# Designing a minibinder for the methyltransferase RlmH

The target is ribosomal RNA large subunit methyltransferase H (RlmH) from Bacteroidota: MKIHVLMAGKHDSVCTENSVKEYEKRIKHYIPFCLDIIPASKEQNILQYKEKEGIRMLSKLNKSDFLILLDERGDEYTSVQMAGYIQKLQNQNKANIFFVIGGAHGFSEEVYQRADARISLSKLTFPHQLARVIFMEQLYRVFTILKGEKYHH

The starting binder has 81 residues: GGLSPEERRRRRLIKDVILYARNTEGMQRYIDQGEKRIADMEARGVNKERIEELKALLKLVRKVKKKYREAYKEALRQLEQ

Co-folded model of the target and the binder:
Amino acid sequence: MKIHVLMAGKHDSVCTENSVKEYEKRIKHYIPFCLDIIPASKEQNILQYKEKEGIRMLSKLNKSDFLILLDERGDEYTSVQMAGYIQKLQNQNKANIFFVIGGAHGFSEEVYQRADARISLSKLTFPHQLARVIFMEQLYRVFTILKGEKYHH
Amino acid sequence: GGLSPEERRRRRLIKDVILYARNTEGMQRYIDQGEKRIADMEARGVNKERIEELKALLKLVRKVKKKYREAYKEALRQLEQ
């Protein structure tokens, strides 16, 4: 299994970038992993912006790849629940799992239609790109759980 | 354009100051909302596992907020030189 994380648009700051990279290094010790930044669209129209961003996201996937959206309307998962979900996907022999963190305008209809699942990190609203850091930490925690390390560190 | 290196540096620092201030304020609002949700769940005596998860998440957000606050102070110092 290989884990892919797609993030729409550049990091807003060096602080965000460094925090994301710190967790990326830790995750790579547990599992084949890559993180990609999807370039921002130049479209002024919000619907066209989302459509072009969605096309770029979906171009990273093959038909058999499993796509999970980070979406505030998704099911709220604890780290234990997410660990169980990922283990289920491993048992189903899913070769590539994609997690996508959307841009400022959210996801296009095409991205929602392609998605296999939607999860929420918190029902509370995250400012700007804080969600990137939070997700990477949660993903790291998931792998500490799956490897049998102490559950609550 | 034809901005001097010093003008470009100054514009970047101003953007950084604004961004870091907004992120710090947003993280504080997240922390405040999270503390209220924890207090509510504790008062109802439910969701113990979710309470511990949210507490751990708030600890992370406080750490990130501290990094952004430090970056804000440095950007402001450079701008005022």

The site combines helical target residues, including Leu130, Val133 and Ile134, with loops carrying Asp12, Ser13, Glu76, Thr78 and Ser122 to Pro127. Two binder helices face it. All structures and outcomes here are computed predictions, not measurements.

Each variant mutates the template, meaning the best binder so far, and is compared with it. The template stays unless a replacement is named.

## Around target Leu130 and Ile134

What does Leu19Arg/Leu57Trp do? Leu19, on the binder's first helix, packs against target Asp12 and Ser13. Leu57, on the second, meets target Ile134.

Prediction: The modelled interaction gets weaker. Arg19 hydrogen-bonds to the target's Asp12 backbone and Trp57 adds target Phe126 and Gln138, but binder Gln33, Glu53 and Val61 lose contacts. The larger side chains may crowd their neighbors.

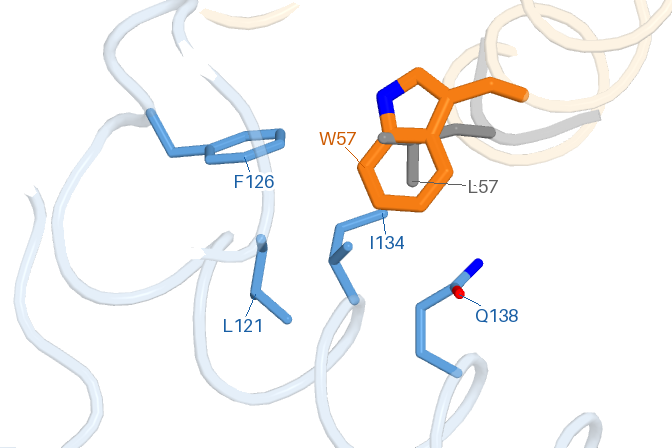
Leu57Trp near target Phe126, Ile134 and Gln138, with the old side chain gray, the new one orange and target residues blue. Throughout, dashed lines are the polar contacts of just the one model drawn; the description keeps to bonds found in a majority of the models.

How does Met27Trp/Arg50His fare? Met27 rests on target Leu130, and Arg50 hydrogen-bonds to the backbone of target Glu76.

Prediction: The pair is computed to be unfavorable. Trp27 extends to target Val133 and Ile134, but His50 hardly reaches the target, and binder Tyr30 and Tyr68 lose hydrogen bonds. Either mutation could be responsible.

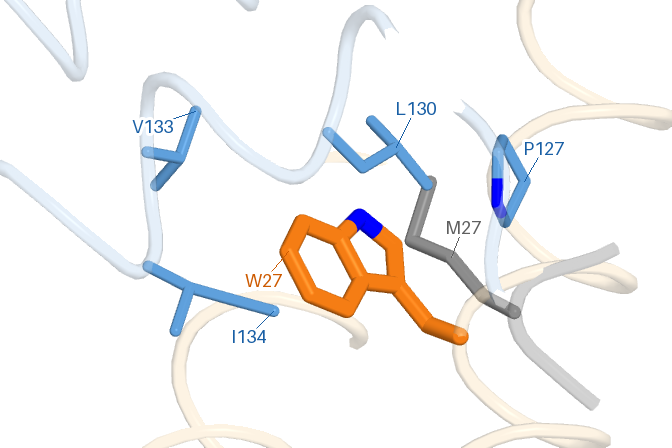
Met27Trp beside target Leu130, Val133 and Ile134.

What about Met27Phe/Tyr30Asp? Near Met27's contact with target Leu130, Tyr30 packs against target Leu124 and Phe126 and hydrogen-bonds to Ser122.

Prediction: A large predicted loss, with no reliable binding pose. Replacing a ring with a short, charged group probably suits this greasy patch badly, though Phe27 may contribute.

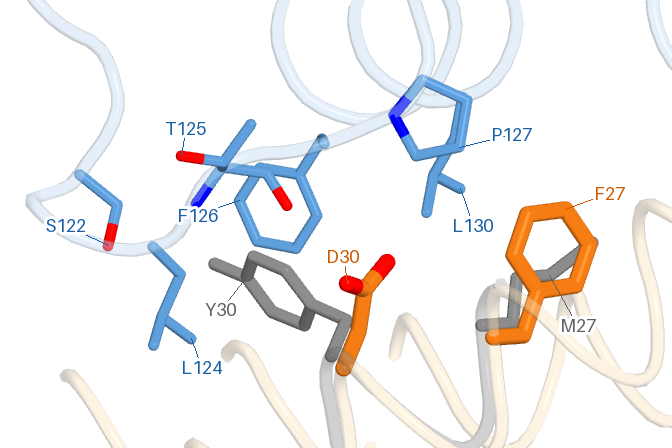
Met27Phe/Tyr30Asp with target Ser122, Leu124, Phe126 and Leu130.

## The edge near target Cys15

Does Ala71Val matter? Ala71 only grazes target Cys15.

Prediction: The modelled interaction is essentially unchanged. Val71 makes no lasting contact, suggesting a peripheral position.

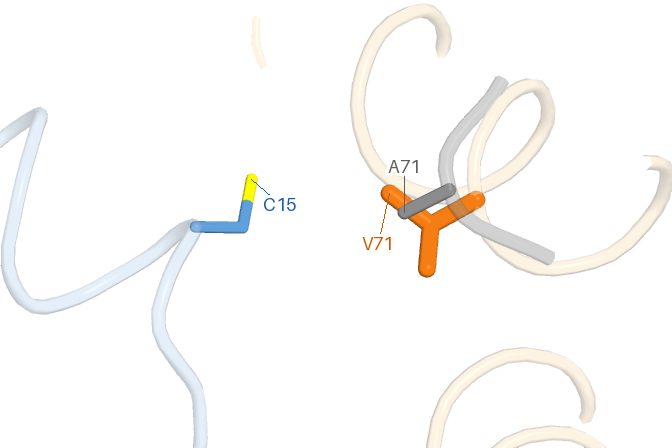
Ala71Val near target Cys15.

What follows from Glu49Gly/Lys67Glu? Glu49 brushes target Thr78 and Val80, while Lys67 forms a salt bridge with target Glu22.

Prediction: The pair is computed to be neutral. Gly49 has no steady contact, and Glu67 settles against target Cys15. The salt bridge appears dispensable, as exposed ones often are.

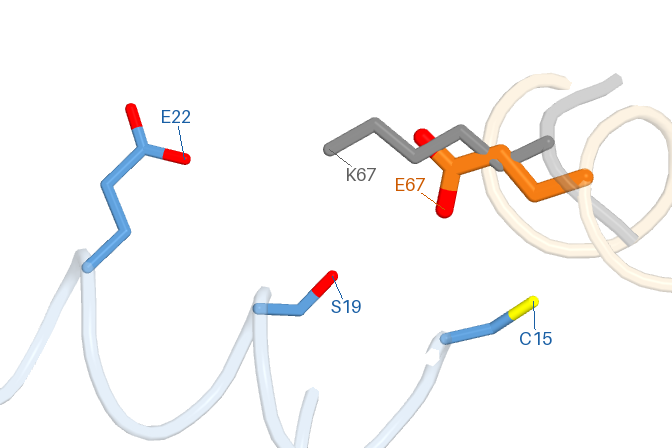
Lys67Glu with target Cys15, Ser19 and Glu22.

How about Tyr68Arg? Tyr68 packs against target Cys15 and hydrogen-bonds to Ser13 and Thr16.

Prediction: This is predicted to destabilize the complex severely, and no dependable pose emerges. Flexible arginine probably cannot match a rigid ring that both packs and positions a hydroxyl.

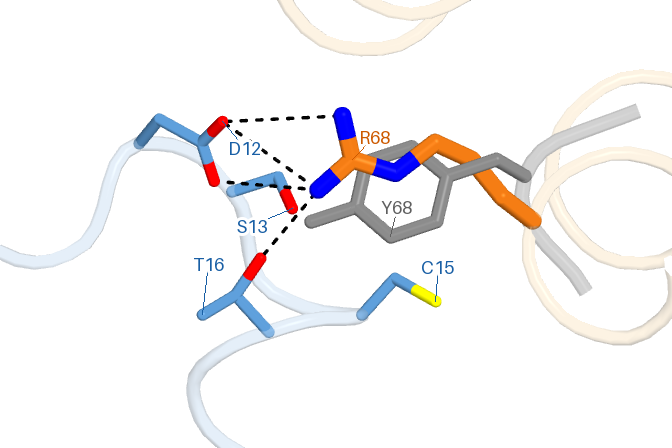
Tyr68Arg among target Asp12, Ser13, Cys15 and Thr16.

What happens with Leu19Ala/Ala71Lys? Leu19 covers target Asp12 and Ser13, and Ala71 skims Cys15.

Prediction: A predicted loss. Ala19 retains only target Asp12, Lys71 still just skims Cys15, and binder Tyr68 loses its bond to target Ser13. Reduced packing at position 19 is a plausible cause, but is not isolated.

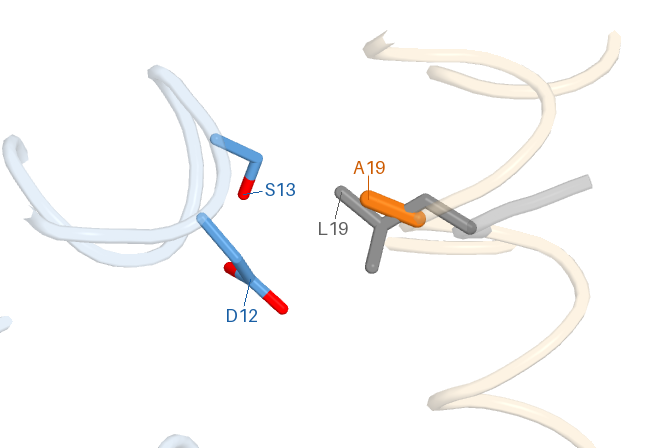
Leu19Ala beside target Asp12 and Ser13.

## The central helix and flanking loops

What is the effect of Leu60Arg? Leu60 lies against target Ile134 and Glu137.

Prediction: The mutation is computed to be strongly unfavorable, leaving no trustworthy pose. Despite the nearby glutamate, burying a charge here probably costs too much.

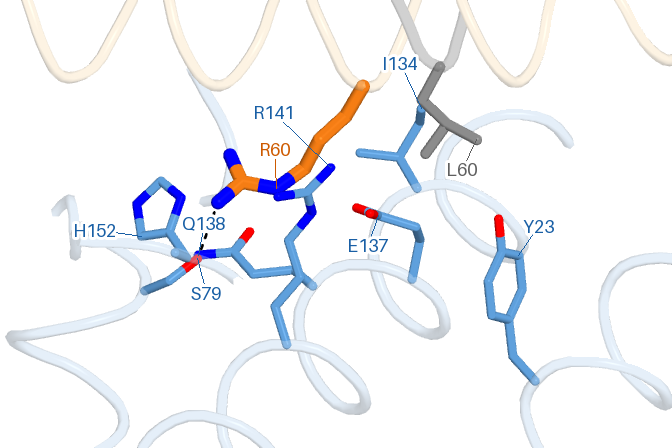
Leu60Arg with target Tyr23, Ile134, Glu137 and Arg141.

What does Gly26Leu change? Gly26 makes only glancing contact with target Pro127.

Prediction: The modelled interaction holds about level. Leu26 packs against target Pro127 and Leu130, but the binder shifts and its Tyr30, Gln33 and Glu53 lose contacts. Gains and losses may cancel.

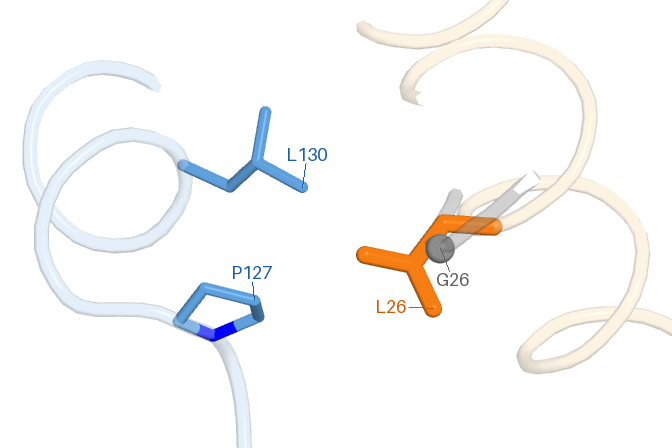
Gly26Leu near target Pro127 and Leu130.

And Glu49Pro? Glu49 sits at the fringe of target Thr78 and Val80.

Prediction: No appreciable change is predicted. Pro49 has no persistent contact, so this side chain seems to matter little, as the glycine variant also suggested.

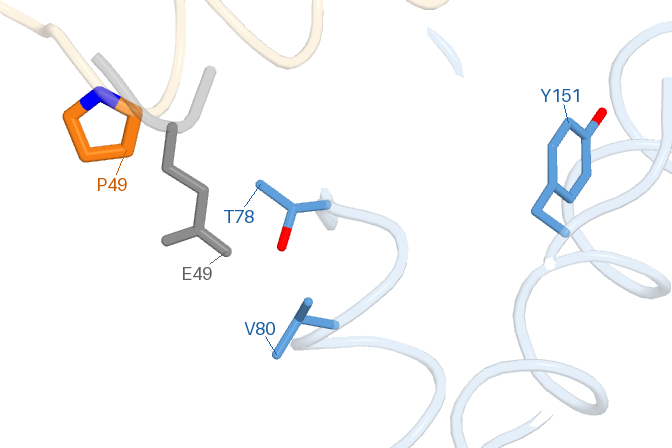
Glu49Pro near target Thr78, Val80 and Tyr151.

How does Thr24Ile/Glu53Asp compare? Thr24 has no steady target contact. Glu53 packs against target Thr78 and Ser79, hydrogen-bonding to the serine's side chain and backbone.

Prediction: A predicted gain, and this becomes the template. Asp53 keeps those hydrogen bonds, Ile24 stays off the interface, and binder Met27 picks up target Pro127. The shorter acid may hold the same bonds with less flexibility, although Ile24 could also help.

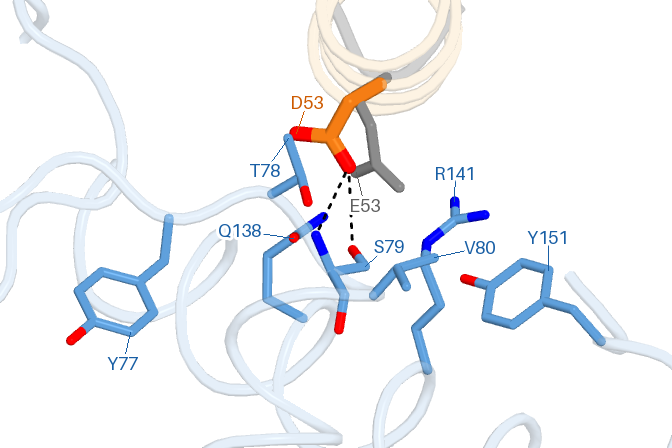
Glu53Asp with target Thr78, Ser79 and Arg141.

## Target Pro127 and the Cys15 edge

What does Gly26Leu/Tyr68Arg do? Gly26 grazes target Pro127, while Tyr68 now packs against target Cys15 and hydrogen-bonds to Thr16.

Prediction: The modelled interaction weakens. The binder adopts a different pose, with Leu26 on target Cys15 and Arg68 salt-bridged to target Glu137. Losing the tyrosine may unseat the original arrangement.

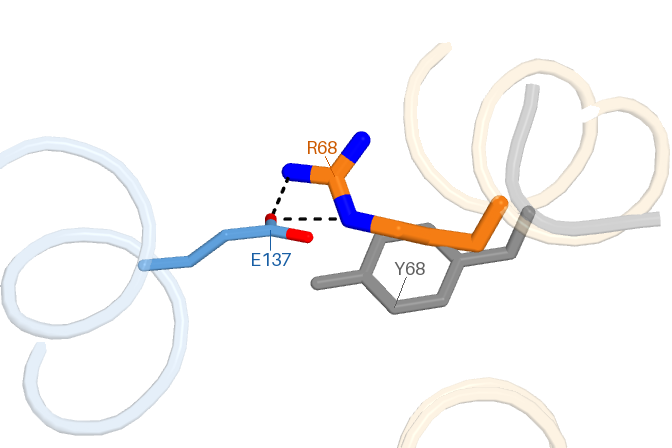
Tyr68Arg near target Glu137, with the template overlaid on the variant.

What about Met27Tyr/Arg50Thr? Met27 touches target Pro127 and Leu130. Arg50 packs against target Thr78 and holds Glu76 by a salt bridge and a backbone hydrogen bond.

Prediction: A large loss is predicted. Tyr27 keeps the methionine's partners, but Thr50 loses hold of the target. That points to position 50, though every variant altering it also puts a ring at 27.

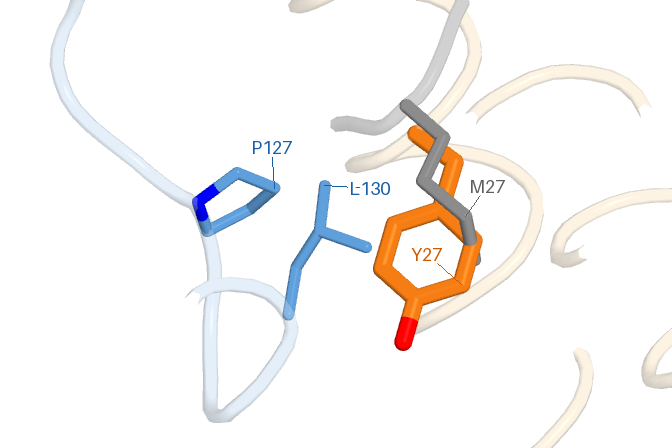
Met27Tyr against target Pro127 and Leu130.

How does Lys59Arg/Tyr68Arg turn out? Lys59 leans on target His153, and Tyr68 on target Cys15 and Thr16.

Prediction: The combination is computed to be unfavorable. Arg59 has no steady partner, and Arg68 keeps target Cys15 but not the Thr16 bond. Every Arg68 variant falls behind, implicating the missing tyrosine.

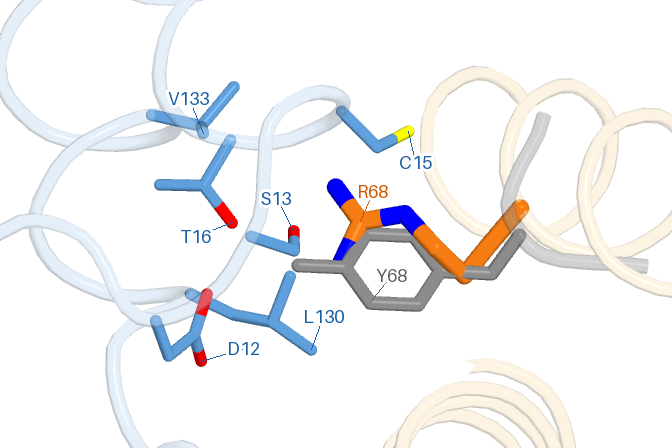
Tyr68Arg with target Ser13, Cys15 and Thr16.

## Target Leu124 and the surrounding surface

What comes of Gly34Leu? Gly34 scarcely reaches target Leu124.

Prediction: It is predicted to stabilize the complex and becomes the template. Leu34 packs against target Leu124, binder Tyr30 gains target Leu130, and binder Gln33 hydrogen-bonds to the target's Thr125 backbone, though Arg50 loses its backbone bond. Leucine likely fills a hydrophobic gap, and it favors a helix more than glycine does.

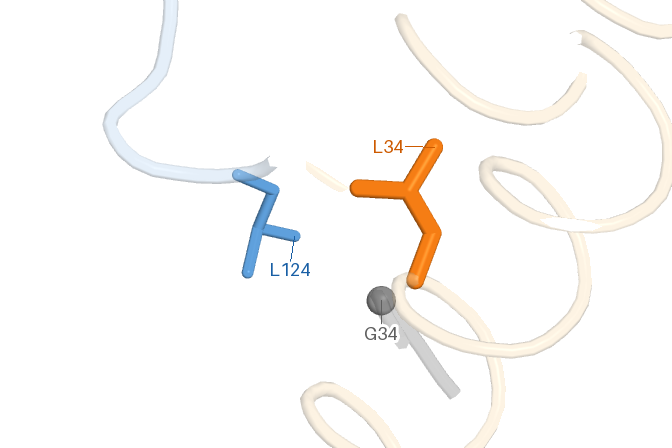
Gly34Leu beside target Leu124.

What does Asn23Glu/Leu60Glu bring? Asn23 now only brushes target Asp12 and Pro127. Leu60 nestles among target Tyr23, Val133, Ile134 and Glu137.

Prediction: The modelled interaction gets much weaker. Glu60 hydrogen-bonds to target Tyr23 but gives up Val133 and Ile134. Glu23 and Glu60 also approach target Asp12 and Glu137, respectively, so repulsion probably compounds the lost packing.

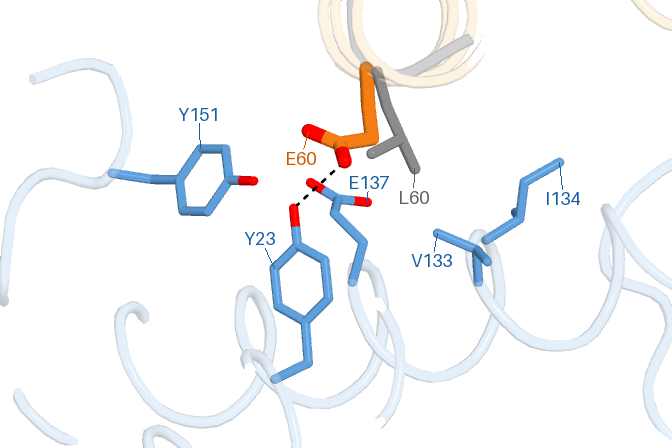
Leu60Glu among target Tyr23, Val133, Ile134 and Glu137.

How does Tyr30Phe/Lys67Pro fare? Tyr30 hydrogen-bonds to target Ser122 and packs against it, Leu124, Phe126 and Leu130. Lys67 pairs with target Glu22.

Prediction: The pair is computed to be favorable and becomes the template. Phe30 gives up the hydrogen bond but adds target Ile134, while Pro67 merely grazes target Cys15. A ring without a hydroxyl may sit better in this hydrophobic patch, though neither mutation is tested alone.

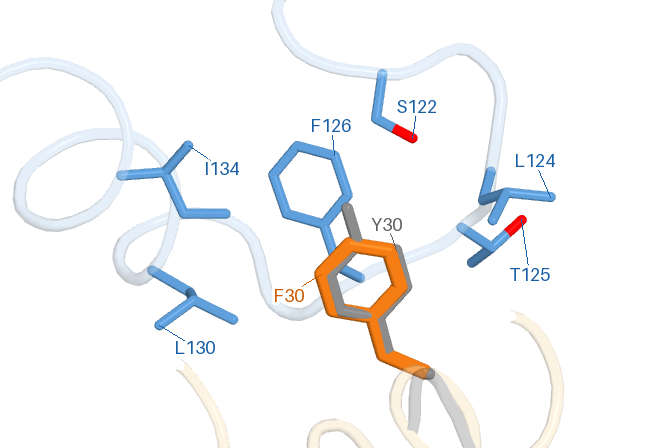
Tyr30Phe with target Ser122, Leu124, Phe126, Leu130 and Ile134.

What happens with Leu34Arg/Asp53Glu? Leu34 covers target Leu124. Asp53 touches target Thr78 and hydrogen-bonds to Ser79.

Prediction: A steep predicted loss. Arg34 keeps target Leu124 and hydrogen-bonds to Ser122, but Glu53 drops the Ser79 bonds and binder Phe30 loses target Leu130 and Ile134. Glutamate made those bonds in the starting binder, so its length alone is an unlikely explanation. Arg34 may disturb the packing.

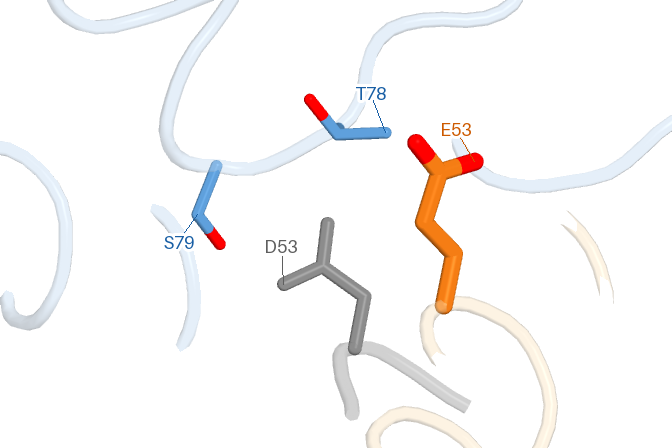
Asp53Glu near target Thr78 and Ser79.

## What this target wants

The best design carries Thr24Ile/Tyr30Phe/Gly34Leu/Glu53Asp/Lys67Pro. It has a confidently modelled interface and a large predicted gain over the start.

Its sequence is: GGLSPEERRRRRLIKDVILYARNIEGMQRFIDQLEKRIADMEARGVNKERIEDLKALLKLVRKVKKPYREAYKEALRQLEQ

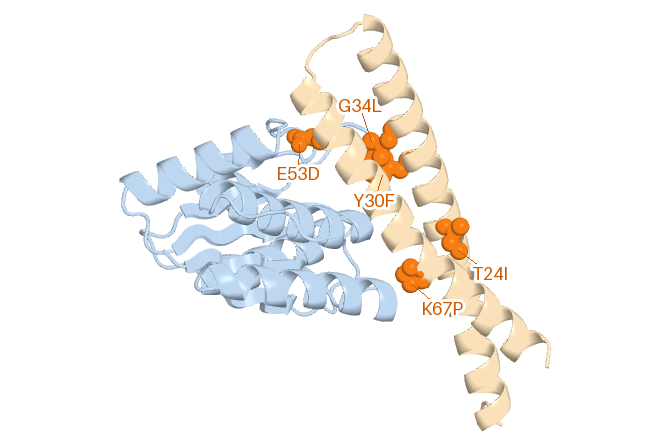
The final complex, with the target pale blue, the binder pale orange and side chains that differ from the start as orange spheres.

The predictions favor a hydrophobic center. Binder Phe30 and Leu34 cover the target's Leu124 patch, while Met27, Leu57 and Leu60 meet the helix bearing target Leu130 and Ile134. Of the retained mutations, only Gly34Leu shows its predicted benefit alone.

Around that center, they favor well-placed polar groups: binder Asp53 at target Ser79, Arg50 at target Glu76, and Tyr68 at target Asp12, Ser13 and Thr16. Binder positions 49 and 67 appear tolerant.

They disfavor charge of either sign at binder position 60, and arginine at 68. With less certainty, since these mutations come in pairs, they also argue against charge at 30 or 34, aromatic rings at 27 or 57, replacing Leu19, shortening Arg50, and an acid at 23 facing target Asp12.